A tyrosine near the start of a helix was the most distinctive residue of the site, a large aromatic ring among mostly small or aliphatic neighbours. It belonged to the target, a HEAT repeat domain-containing protein from Ignavibacteria, and the starting design was a 92-residue minibinder. All structures and effects on binding came from computation, and none was measured.

Target sequence: MTKLILVLISLITFSTFAGNNKGDKVNDYAVASLIMGINSNNFGLRTSAAYMLGELKCEKGVIPLMRMLKSENREDARIVAALALFKIGNAKGIFAIKQAIKFDQSERVRRLCTNFYHAYSEKSTVIELLAHR

Starting binder: MTKKEAKEIIKKVLSKSGLDEASQKKLYNAISYFLTNAINDGDNEEEESGVTEEEVKEVVKKLVDAVKKGDKKAYLEILYKADKKFAGRRFQ

In silico complex, binder last:
């Protein structure tokens, strides 16, 4: 883990744009619904919440999404989690995607995670090259 | 009630809530995903559940009220109770 990248990757993930913040109390409730949903015993709640956390690029979803990628019994749920982690682009989530390439029992999940990881790596390489200049 | 019908109820309650349009859209997205999957965890939007329109409407009104009061604890409790209650109704 080098902070090196550091700054650069934060530029990409700076996208951290964050959802806004200062006056948007309703966004806090929407995020809270998604975090409760991804931790539910209900499969459809977990997968729909995972999809939305990725769409919103919500950093608070990274840890539960990583758990979902590792632990969901169904490959389609693991794929939704991987796609969400890829959209968020957080380094911990990308590491989890890389681990799934090696260890997921489903060839389809491994293949999709390979594609996600390569797409992420290409972006990072371009930005590193630009920053090196 | 089906997922499709539940989505319409959620939209209707939010449109009467007094919240601004951006807030309505954000809550619609979050609540819709939560409640429609709480009433039926399958993919079929047209499948009937054992949950009634009145039950969905009441939950959404309570969620909106909690948001307006700034009571995040109540909001989460309502979601949790709805998920447990509706789980007992699926595919009955």
């Amino acid at each position: 883990m080098t902070k090196l990248i550091l700054v650069l990757i934060s530029l990409i993930t700076f996208s951290t744009f964050a959802g806004n913040n200062k006056g948007d109390k309703v966004n806090d409730y929407a995020v809270a619904s998604l975090i409760m949903g991804i931790n539910s015993n209900n499969f459809g709640l977990r997968t729909s919440a995972a999809y939305m956390l990725g769409e919103l690029k919500c950093e608070k979803g990274v840890i539960p999404l990583m758990r979902m990628l590792k632990s969901e019994n169904r490959e389609d749920a693991r794929i939704v989690a991987a796609l969400a982690l890829f959209k968020i682009g957080n380094a911990k989530g990308i590491f989890a995607i890389k681990q799934a390439i090696k260890f997921d029992q489903s060839e389809r999940v491994r293949r999709l995670c390979t594609n996600f990881y390569h797409a992420y790596s290409e972006k990072s390489t371009v930005i590193e090259l630009l920053a090196h200049r | 009630m089906t997922k499709k019908e539940a989505k319409e109820i959620i939209k209707k309650v939010l449109s009467k809530s007094g919240l601004d349009e951006a807030s309505q859209k954000k809550l619609y997205n979050a609540i819709s995903y939560f409640l429609t999957n709480a009433i039926n965890d399958g993919d079929n939007e047209e499948e009937e559940s054992g949950v009634t329109e009145e039950e969905v409407k009441e939950v959404v009104k309570k969620l909106v009220d909690a948001v307006k009061k700034g009571d995040k604890k109540a909001y989460l409790e309502i979601l949790y109770k709805a998920d447990k209650k509706f789980a007992g109704r699926r595919f009955q």

The binder's second helix ran from the target's Val26 toward Leu45, Ser48 and Met52. Its fourth helix lay against the target's Ser33 and Met36, and the turn leading into that helix met the target's tyrosine, Tyr29. All changes below were made in the binder.

## Mutant 1: positions 38, 67 and 71

Isoleucine in place of Ala38, serine in place of Val67 and glutamine in place of Asp71 were together predicted to destabilize the complex. Val67 had packed against the target's Tyr29, Asp71 had made a backbone hydrogen bond to it, and Ala38 had only grazed the target. No reliable pose emerged, though serine plausibly offered the ring less nonpolar cover.

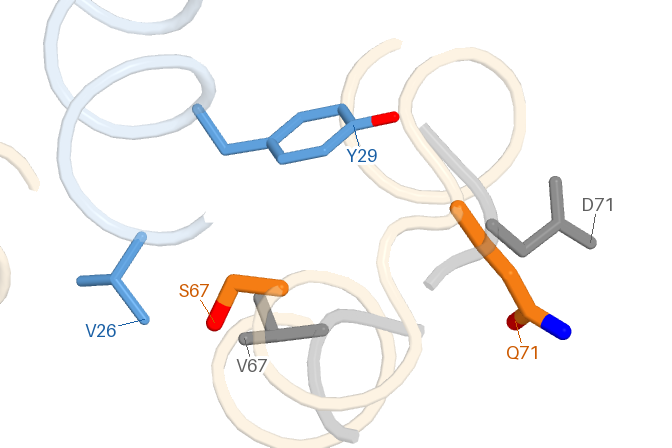
Serine in place of Val67 and glutamine in place of Asp71 near the target's Val26 and Tyr29, with old side chains gray, new ones orange and target residues blue. These views use one predicted model apiece and draw its polar contacts as dashes; the text goes by what most predictions agree on, which may be fewer bonds.

## Mutant 2: positions 34, 71, 76 and 79

With glutamate in place of Phe34 and isoleucine in place of Asp71, Leu76 and Leu79, predicted affinity was lower. Phe34 had covered the target's Met36, Gly37 and Leu45, and both leucines had also touched Met36. The pose was uncertain, but a charge on this nonpolar patch was one likely cost.

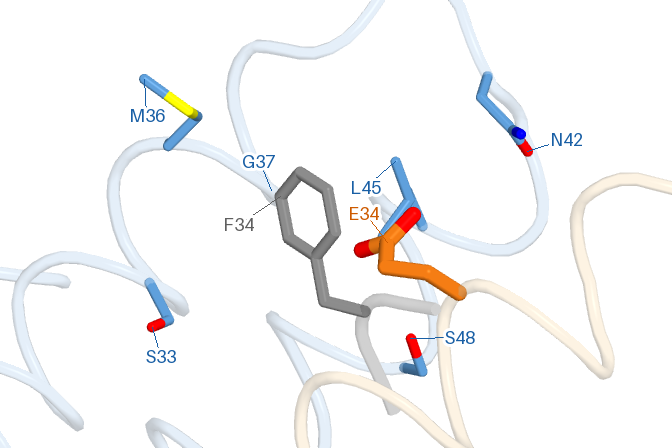
Glutamate in place of Phe34, overlaid on the earlier pose near the target's Met36, Gly37 and Leu45.

## Mutant 3: positions 70, 75 and 90

The mutant with isoleucine in place of Gly70, histidine in place of Tyr75 and tyrosine in place of Arg90 ranked worse and could not be placed confidently. Gly70 had bonded to the target's Tyr29 through its backbone, while Tyr75 had packed on that ring and hydrogen-bonded to the target's Ser33. Arg90 had been peripheral. Disturbing the tyrosine's surroundings may have been responsible.

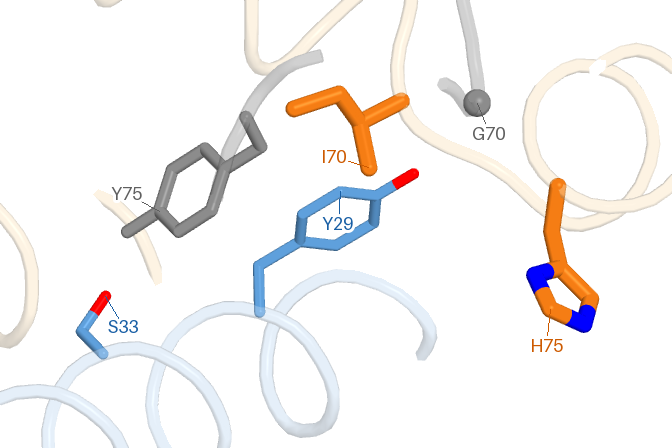
Histidine in place of Tyr75 and isoleucine in place of Gly70, overlaid on the earlier pose beside the target's Tyr29 and Ser33.

## Mutant 4: position 71

Proline in place of Asp71 was predicted to be harmful. The aspartate's backbone had hydrogen-bonded to the target's Tyr29. Proline lacks an amide hydrogen and restricts the chain, so it may have broken that bond or bent the loop, although no dependable pose was available to tell.

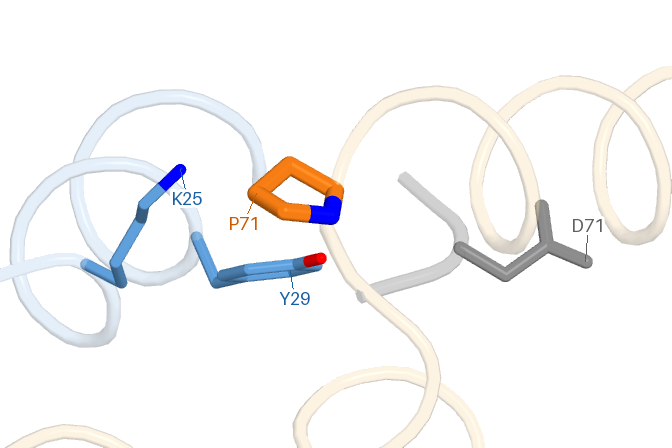
Proline in place of Asp71, overlaid on the earlier pose near the target's Lys25 and Tyr29.

## Mutant 5: positions 27, 34, 38 and 83

Isoleucine in place of Leu27, methionine in place of both Phe34 and Ala38, and serine in place of Asp83 were expected to reduce affinity. Leu27 had rested on the target's Val26, and Asp83 had hydrogen-bonded to the target's Ser40. Flexible methionine may have replaced the flat ring of Phe34 poorly, but the placement was unresolved and no change could be singled out.

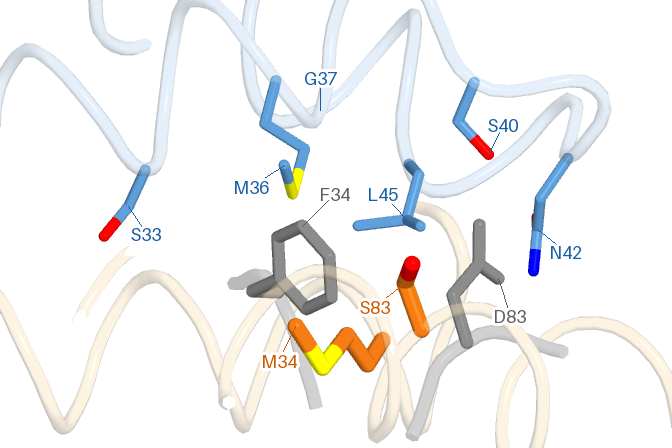
Methionine in place of Phe34 and serine in place of Asp83, overlaid on the earlier pose near the target's Met36, Ser40 and Leu45.

## Mutant 6: positions 26, 37, 76 and 90

Phenylalanine in place of Lys26 and Leu76, leucine in place of Asn37 and isoleucine in place of Arg90 gave a mutant that ranked worse, with no trustworthy pose. Lys26 had formed a salt bridge with the target's Asp24, and Asn37 a hydrogen bond with its Ser48. Nonpolar side chains could supply neither, which perhaps contributed.

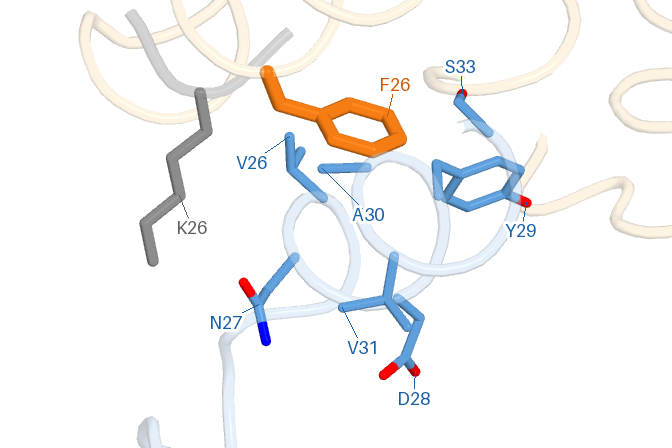
Phenylalanine in place of Lys26, overlaid on the earlier pose near the target's Val26, Asn27 and Ala30.

## Mutant 7: position 37

Histidine in place of Asn37 was predicted to stabilize the complex. It kept the hydrogen bonds to the target's Asn42 and Ser48 and the packing on Gly44 and Leu45, and now packed on Ser48 too. The binder's Tyr33 also gained a hydrogen bond to the backbone of the target's Leu45. The imidazole ring seemed to fill more space while remaining polar. This became the best design so far.

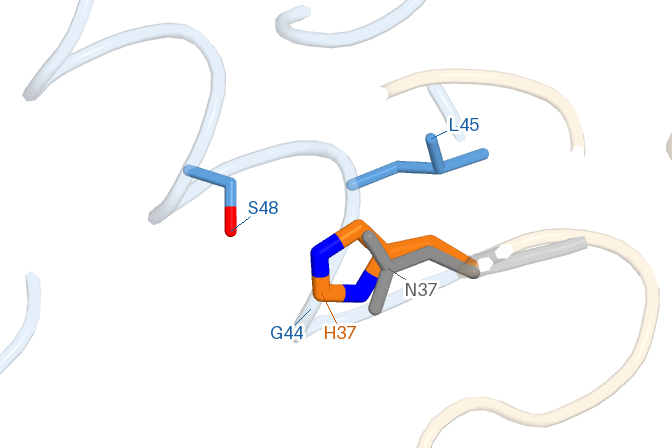
Histidine in place of Asn37 beside the target's Gly44, Leu45 and Ser48, with the old binder overlaid on the new pose.

## Mutant 8: positions 26, 30 and 33

Predicted affinity was higher with glutamine in place of Lys26, glycine in place of Ala30 and threonine in place of Tyr33. Gln26 gave up the salt bridge and lay against the target's Asn27, while Gly30 only brushed the surface. Thr33 kept the target's Leu34 and Ser48 but lost the tyrosine's reach to Leu45, Ala49 and Met52.

The pose shifted, and the binder's Asn29 gained packing on the target's Leu56. Smaller side chains may have let the helix settle more favorably, though their separate effects were unknown. All three were carried forward in the best design so far.

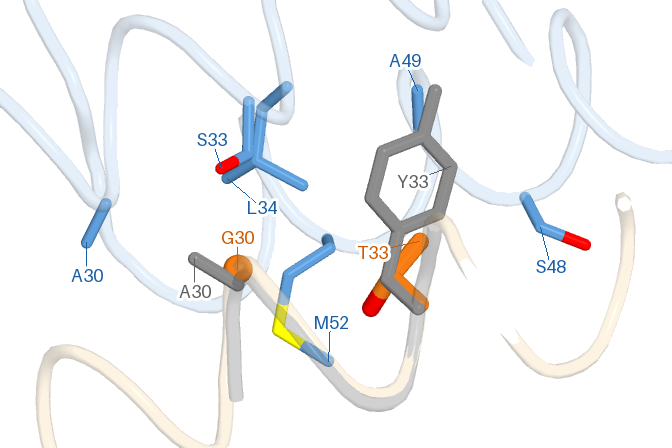
Threonine in place of Tyr33 and glycine in place of Ala30 near the target's Ala30, Leu34 and Ser48, with the old binder overlaid on the new pose.

## Mutant 9: positions 29, 75 and 83

Glutamate in place of Asn29, glutamine in place of Tyr75 and asparagine in place of Asp83 were predicted to destabilize the complex severely, leaving its arrangement uncertain. Asn29 had lain on the target's nonpolar Met52 and Leu56, probably a poor setting for a charge. Tyr75 had both packed on the target's Tyr29 and bonded to its backbone, whereas Asp83 by now made little contact.

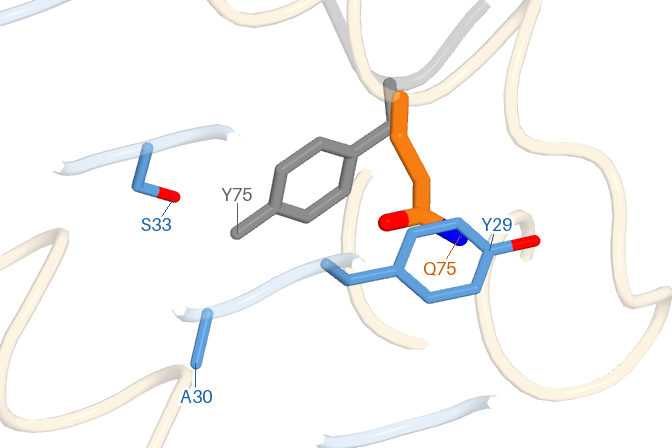
Glutamine in place of Tyr75, overlaid on the earlier pose near the target's Tyr29, Ala30 and Ser33.

## Mutant 10: position 27

Glutamate in place of Leu27 ranked far worse. It traded packing on the target's Val26 for a hydrogen bond to Asn27. The binder's Ser23 also left Val26, and its Asp71 and Tyr75 lost their bonds to the target's Tyr29 and Ser33, respectively. The leucine's nonpolar fit apparently helped to seat this whole end of the interface.

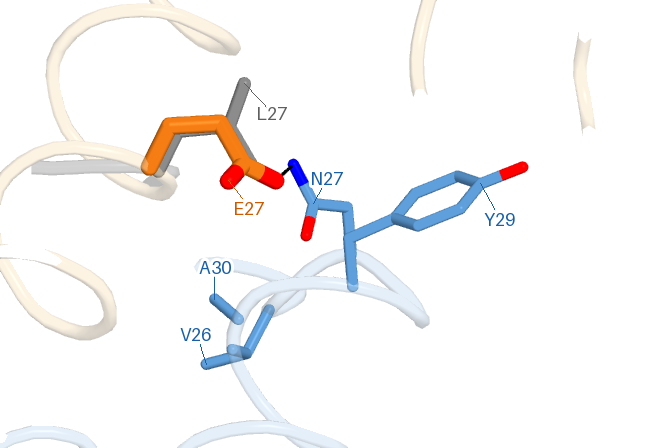
Glutamate in place of Leu27 near the target's Val26, Asn27 and Tyr29.

## Mutant 11: positions 23, 75, 76 and 83

Threonine in place of Ser23, tryptophan in place of Tyr75, valine in place of Leu76 and phenylalanine in place of Asp83 were expected to reduce affinity sharply. No pose was credible. Tryptophan lacks the hydroxyl suited to the target's Ser33, and valine may have fallen short of the target's Ala32 and Met36, which Leu76 had reached.

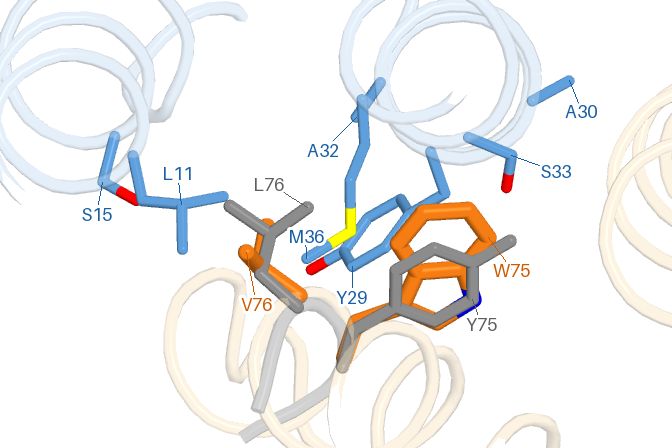
Tryptophan in place of Tyr75 and valine in place of Leu76, overlaid on the earlier pose near the target's Tyr29, Ser33 and Met36.

## Mutant 12: position 79

Glutamine in place of Leu79 was predicted to be harmless, ranking about the same. It still packed on the target's Ser33 and Met36 and added hydrogen bonds to the serine's side chain and backbone. The binder's Thr33 gained the target's Ala49, but Phe34 lost its packing on the target's Met36, Gly37 and Leu45. Gains and losses may have cancelled, and the leucine was retained.

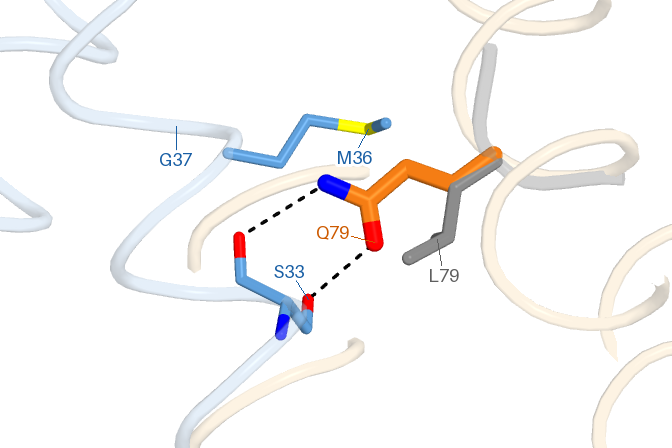
Glutamine in place of Leu79 beside the target's Ser33, Met36 and Gly37.

## Mutant 13: positions 27, 70 and 79

Predicted affinity was much lower with isoleucine in place of Leu27 and phenylalanine in place of Gly70 and Leu79. The leucines had touched the target's Val26 and its Ser33 and Met36, respectively. With no reliable pose the cause stayed open, but the loop beside the target's Tyr29 may have needed glycine's backbone freedom.

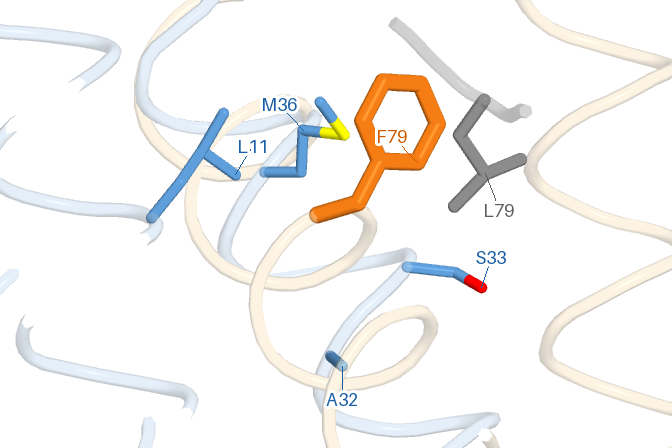
Phenylalanine in place of Leu79, overlaid on the earlier pose near the target's Ala32, Ser33 and Met36.

## Mutant 14: positions 66, 67, 75 and 84

Tryptophan in place of Ala66 and Val67, valine in place of Tyr75 and asparagine in place of Lys84 were predicted to be very harmful. All but Lys84 had bordered the target's Tyr29. The binder could not be positioned with confidence, but the tryptophans may have crowded that ring, and valine could not reproduce the hydrogen bonds of the Tyr75 side chain.

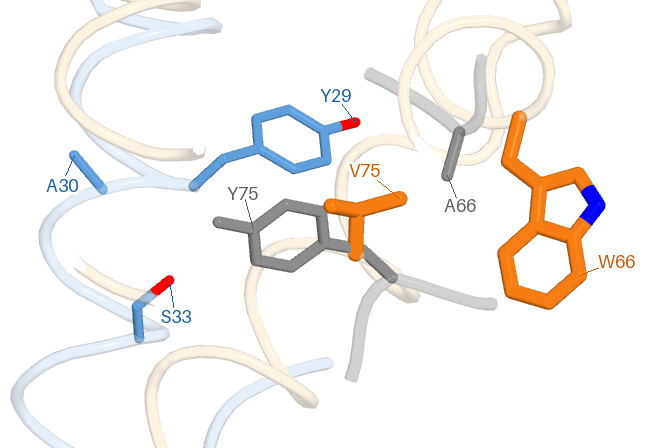
Tryptophan in place of Ala66 and valine in place of Tyr75, overlaid on the earlier pose around the target's Tyr29.

## Mutant 15: positions 27, 31, 75 and 84

A mutant carrying tryptophan in place of Leu27, leucine in place of Ile31, lysine in place of Tyr75 and glutamate in place of Lys84 ranked much worse, and its pose was doubtful. Ile31 and Lys84 had offered the target little. Suspicion therefore fell on the added bulk at the target's Val26 and the loss of an aromatic partner for its Tyr29.

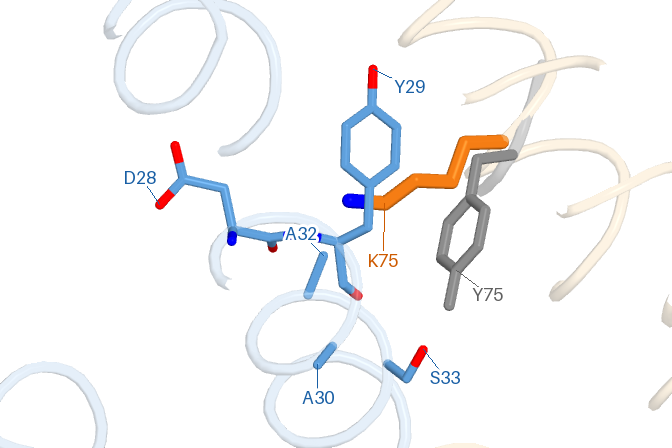
Lysine in place of Tyr75, overlaid on the earlier pose near the target's Tyr29 and Ser33.

## Mutant 16: positions 26, 70 and 75

Isoleucine in place of Gln26, methionine in place of Gly70 and phenylalanine in place of Tyr75 were predicted to destabilize the complex greatly. Phenylalanine kept a ring for the target's Tyr29 but had no hydroxyl for Ser33. Since the loop glycine and the contact with the target's Asn27 were altered too, and no firm pose resulted, the hydroxyl's importance remained unproven.

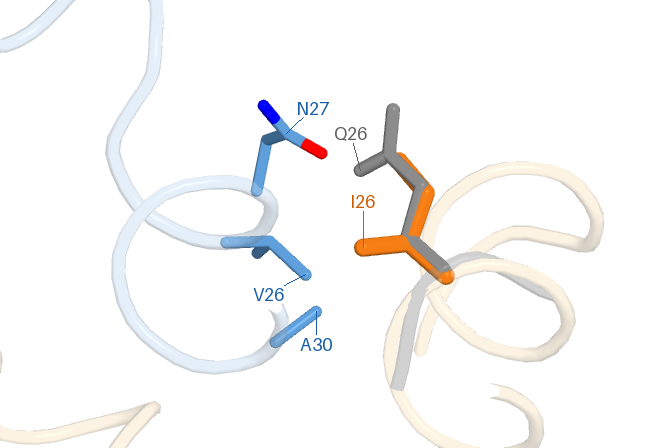
Isoleucine in place of Gln26, overlaid on the earlier pose near the target's Val26, Asn27 and Ala30.

## Mutant 17: positions 33, 34, 37 and 72

Phenylalanine in place of Thr33, histidine in place of Phe34, and valine in place of His37 and Lys72 were expected to reduce affinity substantially. Lys72 had packed on the target's Tyr29, and the others had covered the surface around its Leu45 and Ser48. The new arrangement was unclear, but valine could not replace the His37 bond to Ser48, and a ring at position 33 may no longer have fitted.

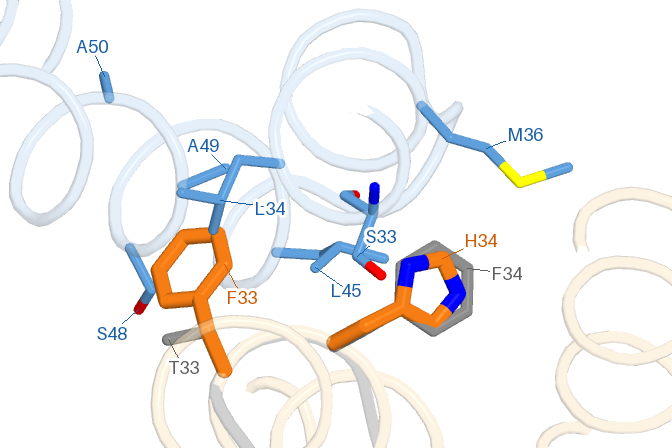
Phenylalanine in place of Thr33 and histidine in place of Phe34, overlaid on the earlier pose near the target's Leu34, Leu45 and Ser48.

## Mutant 18: positions 8, 9, 16 and 39

Lysine in place of Glu8, valine in place of Ile9 and Ile39, and glutamate in place of Lys16 were predicted to be helpful. None touched the target steadily, before or after. Elsewhere, the binder's Thr33 gained the target's Ala49, His37 exchanged its backbone bond to the target's Asn42 for a bond to the backbone of Gly44, and Tyr80 left the target's Met36. These contacts did not clearly explain the gain, which was presumably indirect. All four changes were kept.

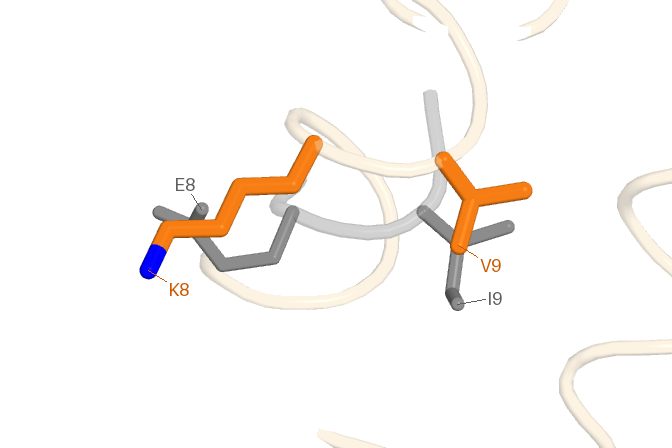
Lysine in place of Glu8 and valine in place of Ile9, with no target residue close enough to be drawn.

## The resulting design

Mutant 18, which also carried the changes of mutants 7 and 8, was the best overall. It ranked far better than the start, and its interface was predicted with confidence.

Final binder: MTKKEAKKVIKKVLSESGLDEASQKQLYNGISTFLTHAVNDGDNEEEESGVTEEEVKEVVKKLVDAVKKGDKKAYLEILYKADKKFAGRRFQ

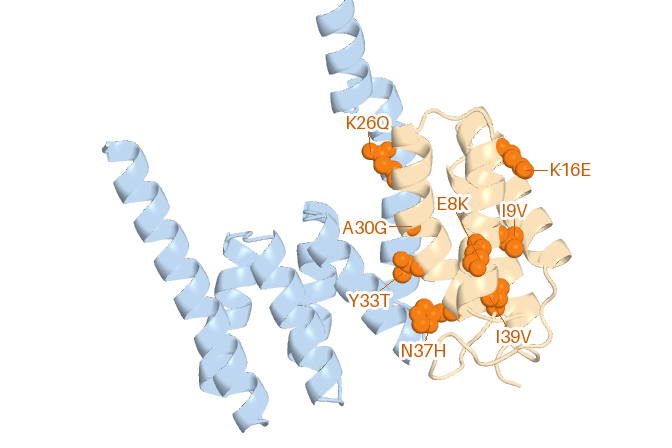
The final complex, with the target pale blue, the binder pale orange and side chains that differ from the start shown as orange spheres.

## What the predictions favored

The predictions favored enclosing the target's Tyr29 with the binder's Val67, Lys72 and Tyr75, backed by backbone hydrogen bonds from Gly70 and Asp71. Proline at position 71 was one to avoid. Every mutant replacing Gly70 or Tyr75 ranked worse, though always with other changes present.

The target's Val26 was best served by leucine at binder position 27, where glutamate was very costly despite its hydrogen bond. Nonpolar Phe34, Leu76 and Leu79 covered the patch around the target's Met36, with glutamine tolerated at position 79.

Near the target's Ser48, the predictions preferred histidine at binder position 37, a side chain able both to pack and to hydrogen-bond. Small residues at 30 and 33 were favored as a set with Gln26, leaving neutral Asn29 against the target's Met52 and Leu56. Combinations that added bulk around the target's tyrosine or put charge on its nonpolar patches were consistently disfavored.